# Side-chain preferences of a minibinder against a Bacillus helix-turn-helix regulator

A histidine near the end of a helix, set among leucines and phenylalanines, marks the site considered here on a helix-turn-helix transcriptional regulator from Bacillus. The binder is a 78-residue miniprotein that approaches it with three helices.

Target sequence: MNTSKVRFLRKLHGFNQDVMARKLGITKATYSKKENGSIKFSLEESKVLADFFETTIDELFFDKKQLEAKT

Starting design: SPPTFFELTKLALRIAAGEEKKIVSARVREMAQQIAALLRALLSNDPTDDEAQRRAQRKLRREAQRLQRARVREQAAQ

All structures and binding effects described here are computed, and none is measured. Each mutant is made from the working design, the best so far, and compared with it.

## The helical face around target Leu12 and His13

Phe6→Tyr alters a ring on binder helix 1 that rests against target His13, Phe15, Phe52 and Phe53. The replacement is predicted to impair binding. No reliable pose emerges, but the added hydroxyl may be costly to bury among these aromatic side chains.

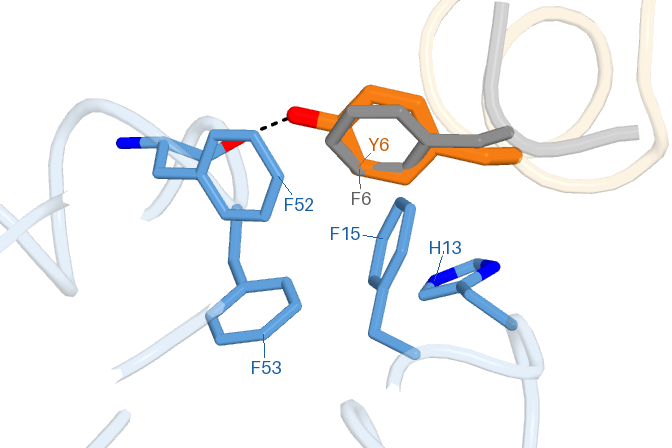
Phe6→Tyr beside target His13, Phe15, Phe52 and Phe53, with the old side chain gray, the new one orange and target residues blue. Throughout, dashed lines are the polar contacts of just the one model drawn; some don't hold up in repeat predictions, and the text doesn't count them.

Phe5→Trp + Arg40→Tyr changes a helix 1 contact with target Leu12 and His13, along with a helix 2 residue that grazes target Glu59. The predicted effect is unfavorable. The binder's placement is uncertain; tryptophan may be too bulky, though either replacement could be responsible.

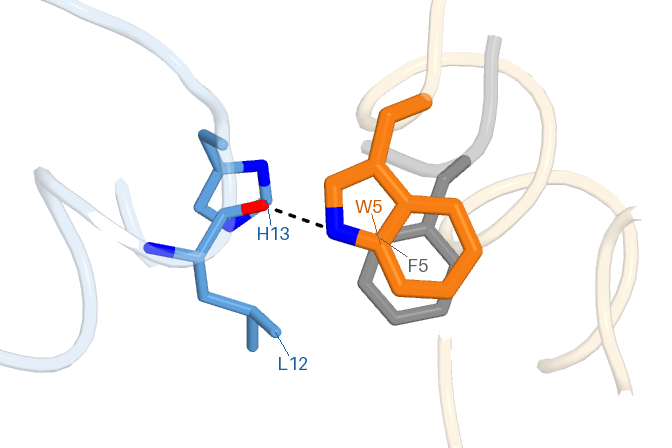
Phe5→Trp beside target Leu12 and His13.

Arg61→Ile replaces the helix 3 residue that hydrogen-bonds to the backbone of target Leu12. Placed in the working design, it shifts modelled binding unfavorably. There is no dependable structure to inspect, but an isoleucine side chain cannot donate that bond.

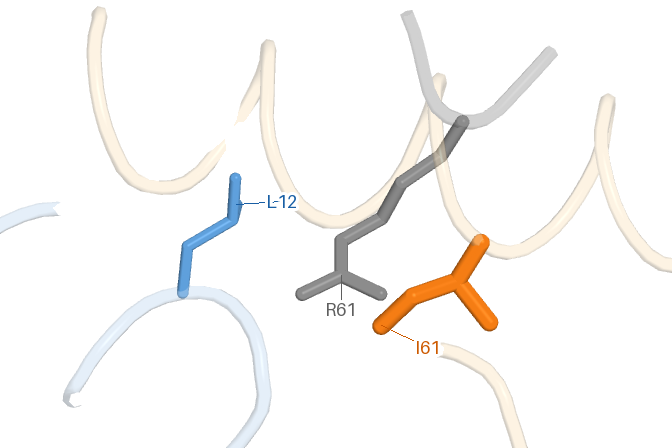
Arg61→Ile beside target Leu12.

In Arg14→Asn + Gln57→Phe, the original helix 1 arginine only brushes target Glu54, while the helix 3 glutamine lies against target Phe8 and Leu12. The mutant's computed binding is judged worse. Its pose is unresolved, and the two effects cannot be separated.

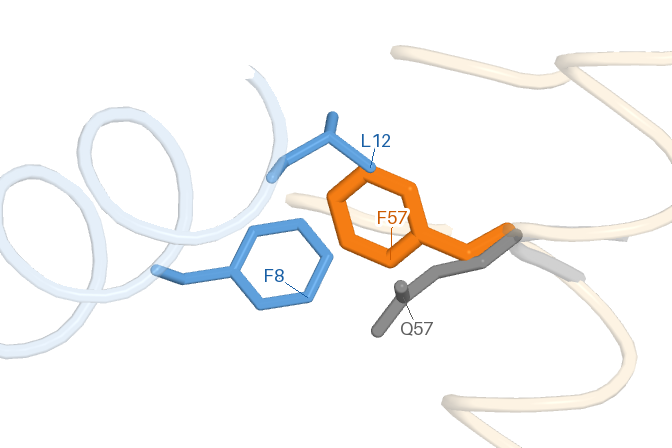
Gln57→Phe beside target Phe8 and Leu12, with the mutant laid onto the earlier design's pose.

Thr9→Ser + Arg61→Thr shortens both a helix 1 residue touching target His13 and the arginine bonded to target Leu12. The pair is expected to weaken binding. Loss of a packing methyl or of the arginine's reach could explain this, although no trustworthy pose supports either reading.

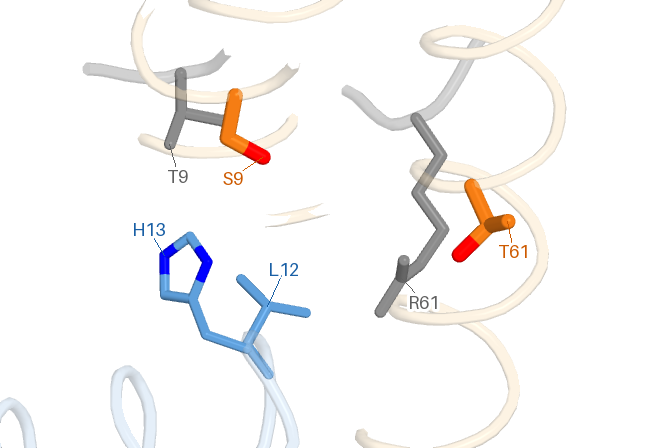
Thr9→Ser + Arg61→Thr beside target Leu12 and His13.

Leu39→Pro falls within binder helix 2, where the leucine scarcely meets target Leu9. The predicted effect is strongly unfavorable, and the complex is poorly defined. So marginal a contact is unlikely to explain the loss. More plausibly, proline, which lacks a backbone amide hydrogen, disrupts the helix that presents binder Leu42 and Leu43.

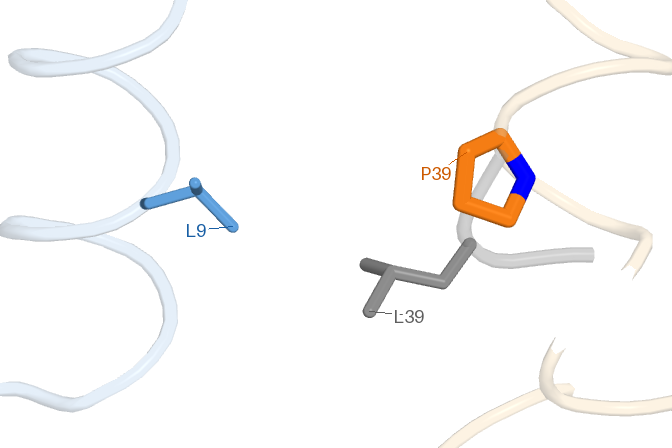
Leu39→Pro beside target Leu9, with the mutant laid onto the earlier design's pose.

Arg61→Thr + Gln68→Arg exchanges the hydrogen-bond partner of target Leu12 and a helix 3 glutamine with no persistent target contact. Together they move expected binding in an unfavorable direction, again without a reliable pose. The result agrees with a preference for arginine at position 61, though the second replacement may contribute.

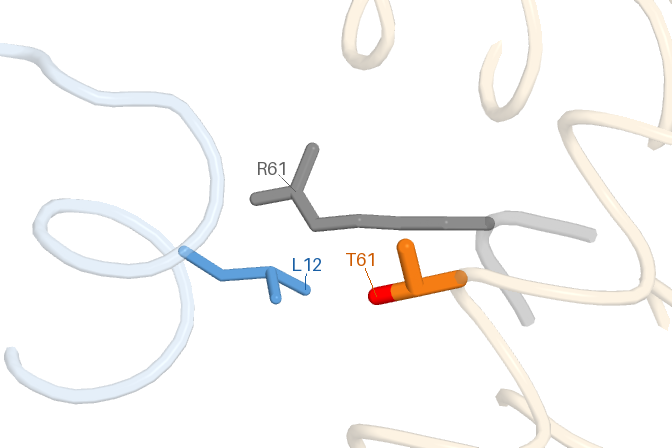
Arg61→Thr beside target Leu12.

Leu43→Ala trims a helix 2 residue that lies against target Lys5 and Leu9 and makes a backbone hydrogen bond to that lysine. Its computed binding is judged worse than the working design's. The geometry is uncertain, but alanine presumably leaves part of this hydrophobic surface uncovered.

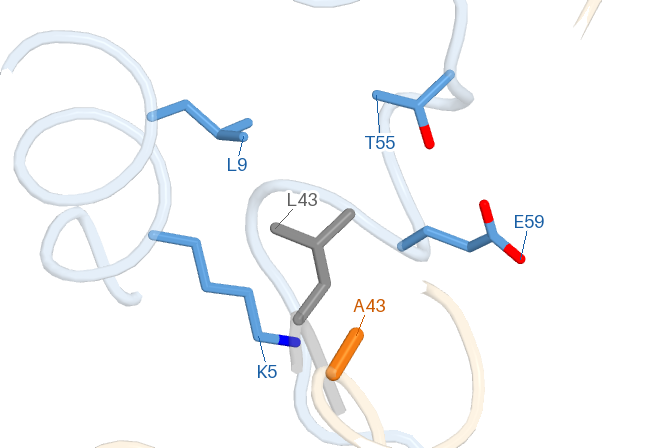
Leu43→Ala beside target Lys5, Leu9, Thr55 and Glu59, with the mutant laid onto the earlier design's pose.

## The rim at target Glu54 and the adjoining aromatic cluster

Glu19→Arg reverses the charge of a binder loop residue that has no stable contact with the target. It is predicted to improve binding and is carried forward. The arginine forms a salt bridge with target Glu54, suggesting that attraction has replaced a repulsion between acidic groups.

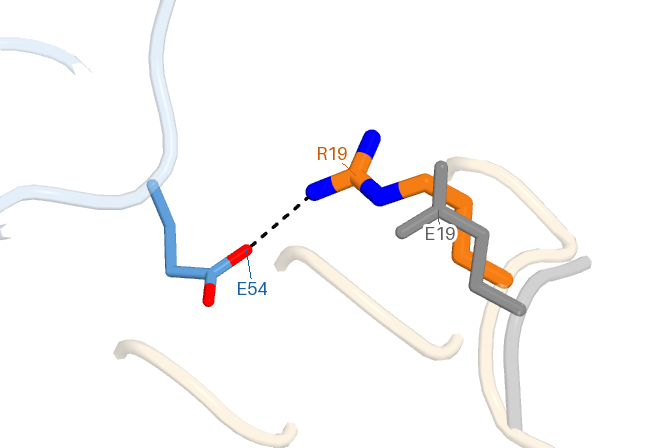
Glu19→Arg beside target Glu54.

Lys10→Arg + Asp46→Pro changes a helix 1 lysine resting on target Glu54 and a loop aspartate without a regular target partner. The prediction is favorable, and both enter the working design. Arg10 forms a salt bridge with target Glu54 and a hydrogen bond to the backbone of target Phe52, while Pro46 meets target Phe8.

Binder helix 3 also adjusts: Gln53 touches target Phe8, Leu60 touches target Leu12, and Gln57 takes over the Leu12 backbone bond from Arg61. Arginine's branched donor group and proline's rigid, nonpolar ring could each help, but neither is tested alone.

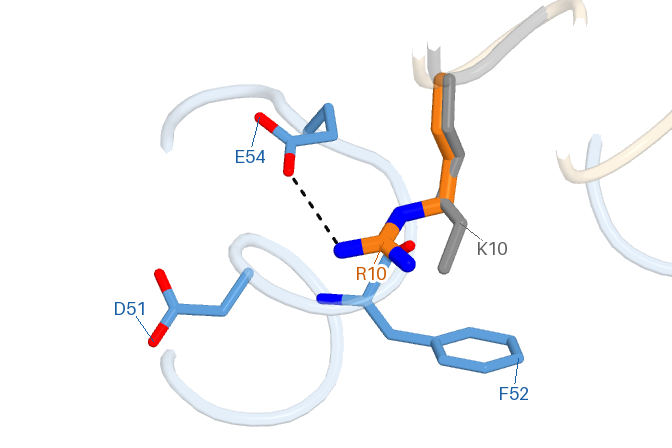
Lys10→Arg beside target Asp51, Phe52 and Glu54.

Phe6→Asn puts a small amide in place of the ring lodged among target His13, Phe15, Phe52 and Phe53. In the working design, it shifts predicted binding sharply for the worse. No convincing pose remains, plausibly because asparagine supplies neither the bulk nor the nonpolar surface that suits this cluster.

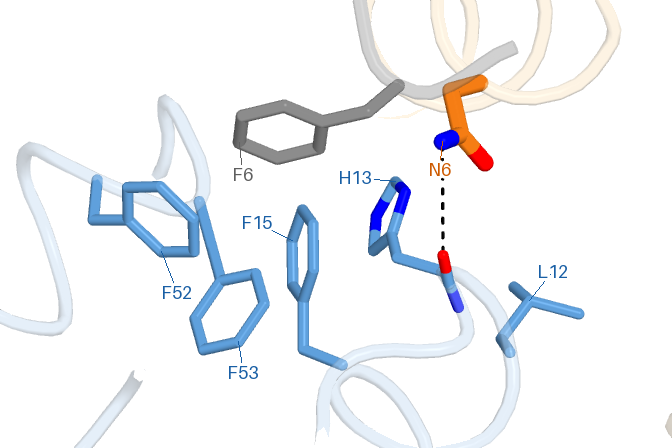
Phe6→Asn beside target Leu12, His13, Phe15, Phe52 and Phe53.

## The target helix around Phe8

Leu43→Thr replaces a leucine that now covers target Lys5, Phe8 and Leu9. The mutant is judged worse in computed binding. Threonine keeps the lysine and leucine contacts but loses target Phe8, probably because it is too short. Elsewhere, binder Thr9 trades its packing against target His13 for a hydrogen bond.

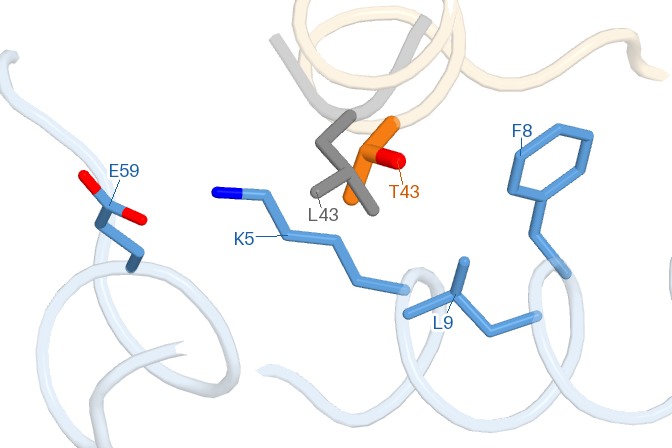
Leu43→Thr beside target Lys5, Phe8, Leu9 and Glu59.

Gln53→Ser shortens a helix 3 residue that leans on target Phe8. It makes little difference to predicted binding and is not retained. Serine has no lasting target contact, and binder Pro46 also leaves target Phe8, so these two contacts appear dispensable here.

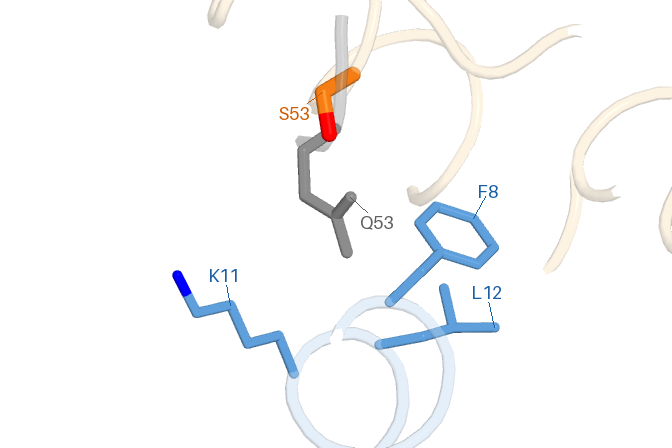
Gln53→Ser beside target Phe8, Lys11 and Leu12.

Pro47→Asp replaces a binder loop residue that at this stage touches target Phe8. The modelled effect is favorable, and the aspartate joins the working design. It hydrogen-bonds to target Ser4 and forms a salt bridge with target Arg7, a polar match that likely explains the gain. Binder Pro46 adds contacts with target Ser4 and Lys5. On helix 3, Gln57 returns to target Phe8 and gives up its backbone bond, while Gln53 and Leu60 lose their packing.

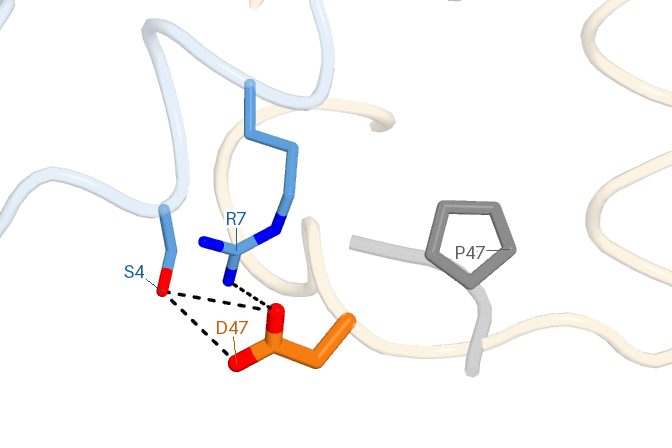
Pro47→Asp beside target Ser4 and Arg7, with the old binder laid onto the new pose.

## Across the hydrophobic patch and its margins

Phe5→Val + Asp47→Leu exchanges both the ring on target Leu12 and His13 and the carboxylate paired with target Ser4 and Arg7. The combination produces a large unfavorable shift in predicted binding. Valine holds no steady contact, and leucine settles on target Phe8 without the polar bonds. Binder Pro46 and Gln57 lose packing, and new contacts from helix 3 to target Lys11 and Leu12 apparently fail to compensate. Both replacements may contribute to the loss.

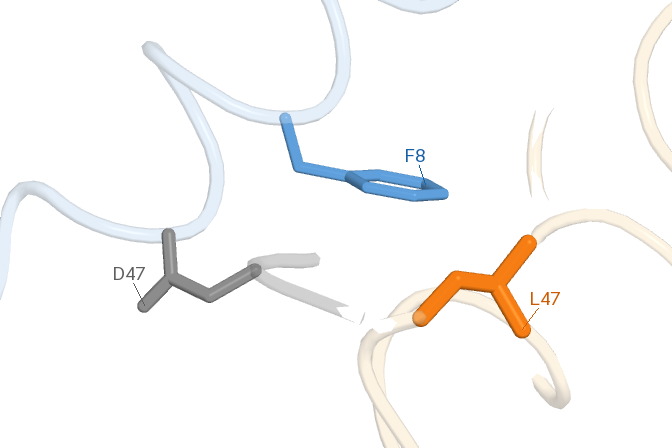
Asp47→Leu beside target Phe8, with the old binder laid onto the new pose.

Phe6→Val substitutes a smaller hydrophobic group for the ring touching target His13, Phe15, Phe52 and Phe53. Its expected binding is judged worse. Valine reaches all of these except Phe53, and binder Arg10 gains packing against target Phe52. Taken with tyrosine and asparagine, this suggests that both size and nonpolar character matter.

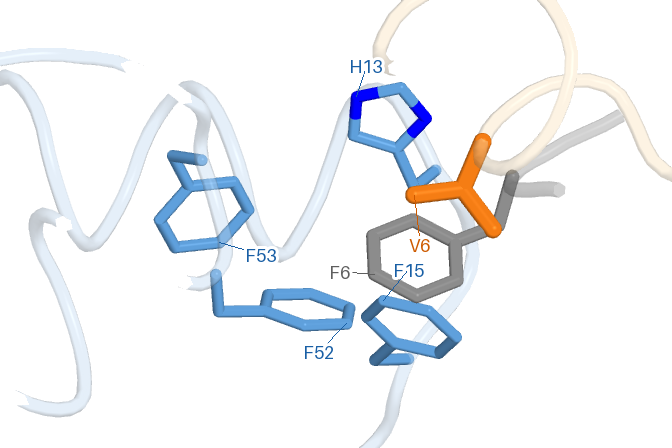
Phe6→Val beside target His13, Phe15, Phe52 and Phe53.

Gln53→Leu changes a residue that by now only skims target Phe8. It is expected to leave binding about the same, and glutamine stays. Leucine lies against target Phe8, Lys11 and Leu12, binder Thr48 gains contacts, and binder Gln57 switches from target Phe8 to a bond with the Leu12 backbone. However, binder Asp47 loses its bonds to target Ser4 and Arg7, so gains and losses may cancel.

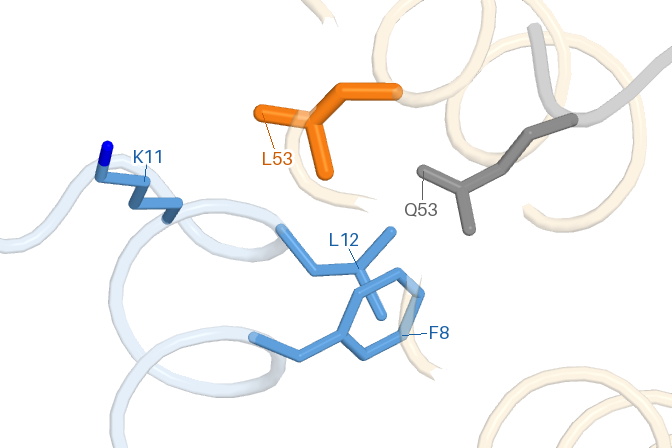
Gln53→Leu beside target Phe8, Lys11 and Leu12, with the old binder laid onto the new pose.

Leu43→Tyr enlarges the side chain covering target Lys5, Phe8 and Leu9. The computed effect is unfavorable. Tyrosine keeps those contacts, and binder Arg40 gains a salt bridge with target Glu59, but binder Pro46 leaves target Lys5 and binder Asp47 loses its polar bonds. The larger ring may displace the neighboring loop.

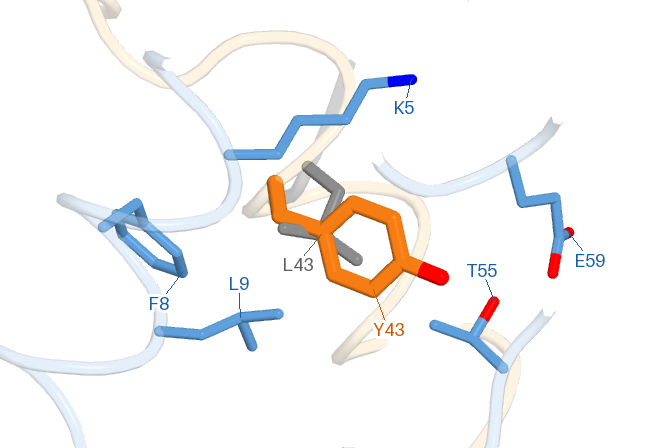
Leu43→Tyr beside target Lys5, Phe8, Leu9, Thr55 and Glu59.

## The interface as a whole

The best design carries Lys10→Arg + Glu19→Arg + Asp46→Pro + Pro47→Asp and is predicted to bind far better than the start, with a confidently modelled interface.

Final design: SPPTFFELTRLALRIAAGREKKIVSARVREMAQQIAALLRALLSNPDTDDEAQRRAQRKLRREAQRLQRARVREQAAQ

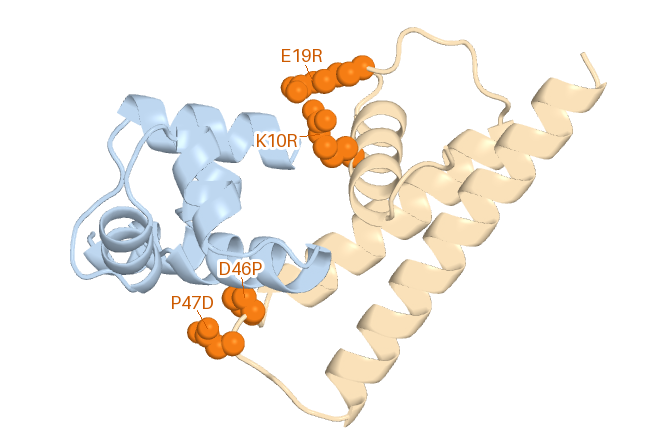
The final complex, with the target pale blue, the binder pale orange and side chains that differ from the start as orange spheres.

The predictions favor a closely fitted hydrophobic center: binder Phe6 among target His13, Phe15, Phe52 and Phe53, and binder Leu43 across target Lys5, Phe8 and Leu9. Binder Phe5, Thr9, Leu42 and Gln57 complete this surface, though none is tested in isolation.

At the edges, they favor complementary polar groups: binder Arg10 against target Glu54, binder Asp47 against target Ser4 and Arg7, and binder Arg61, which again bonds to the target Leu12 backbone in the final model. Support for Arg10 is shared with the loop residue Pro46. Arginine is also preferred to glutamate at binder position 19, although its salt bridge does not persist in the final interface.

Extra hydrophobic contact at binder position 53 brings no predicted gain. The models argue against smaller or more polar residues at position 6, smaller or bulkier ones at position 43, shorter ones at position 61, and proline within helix 2 at position 39.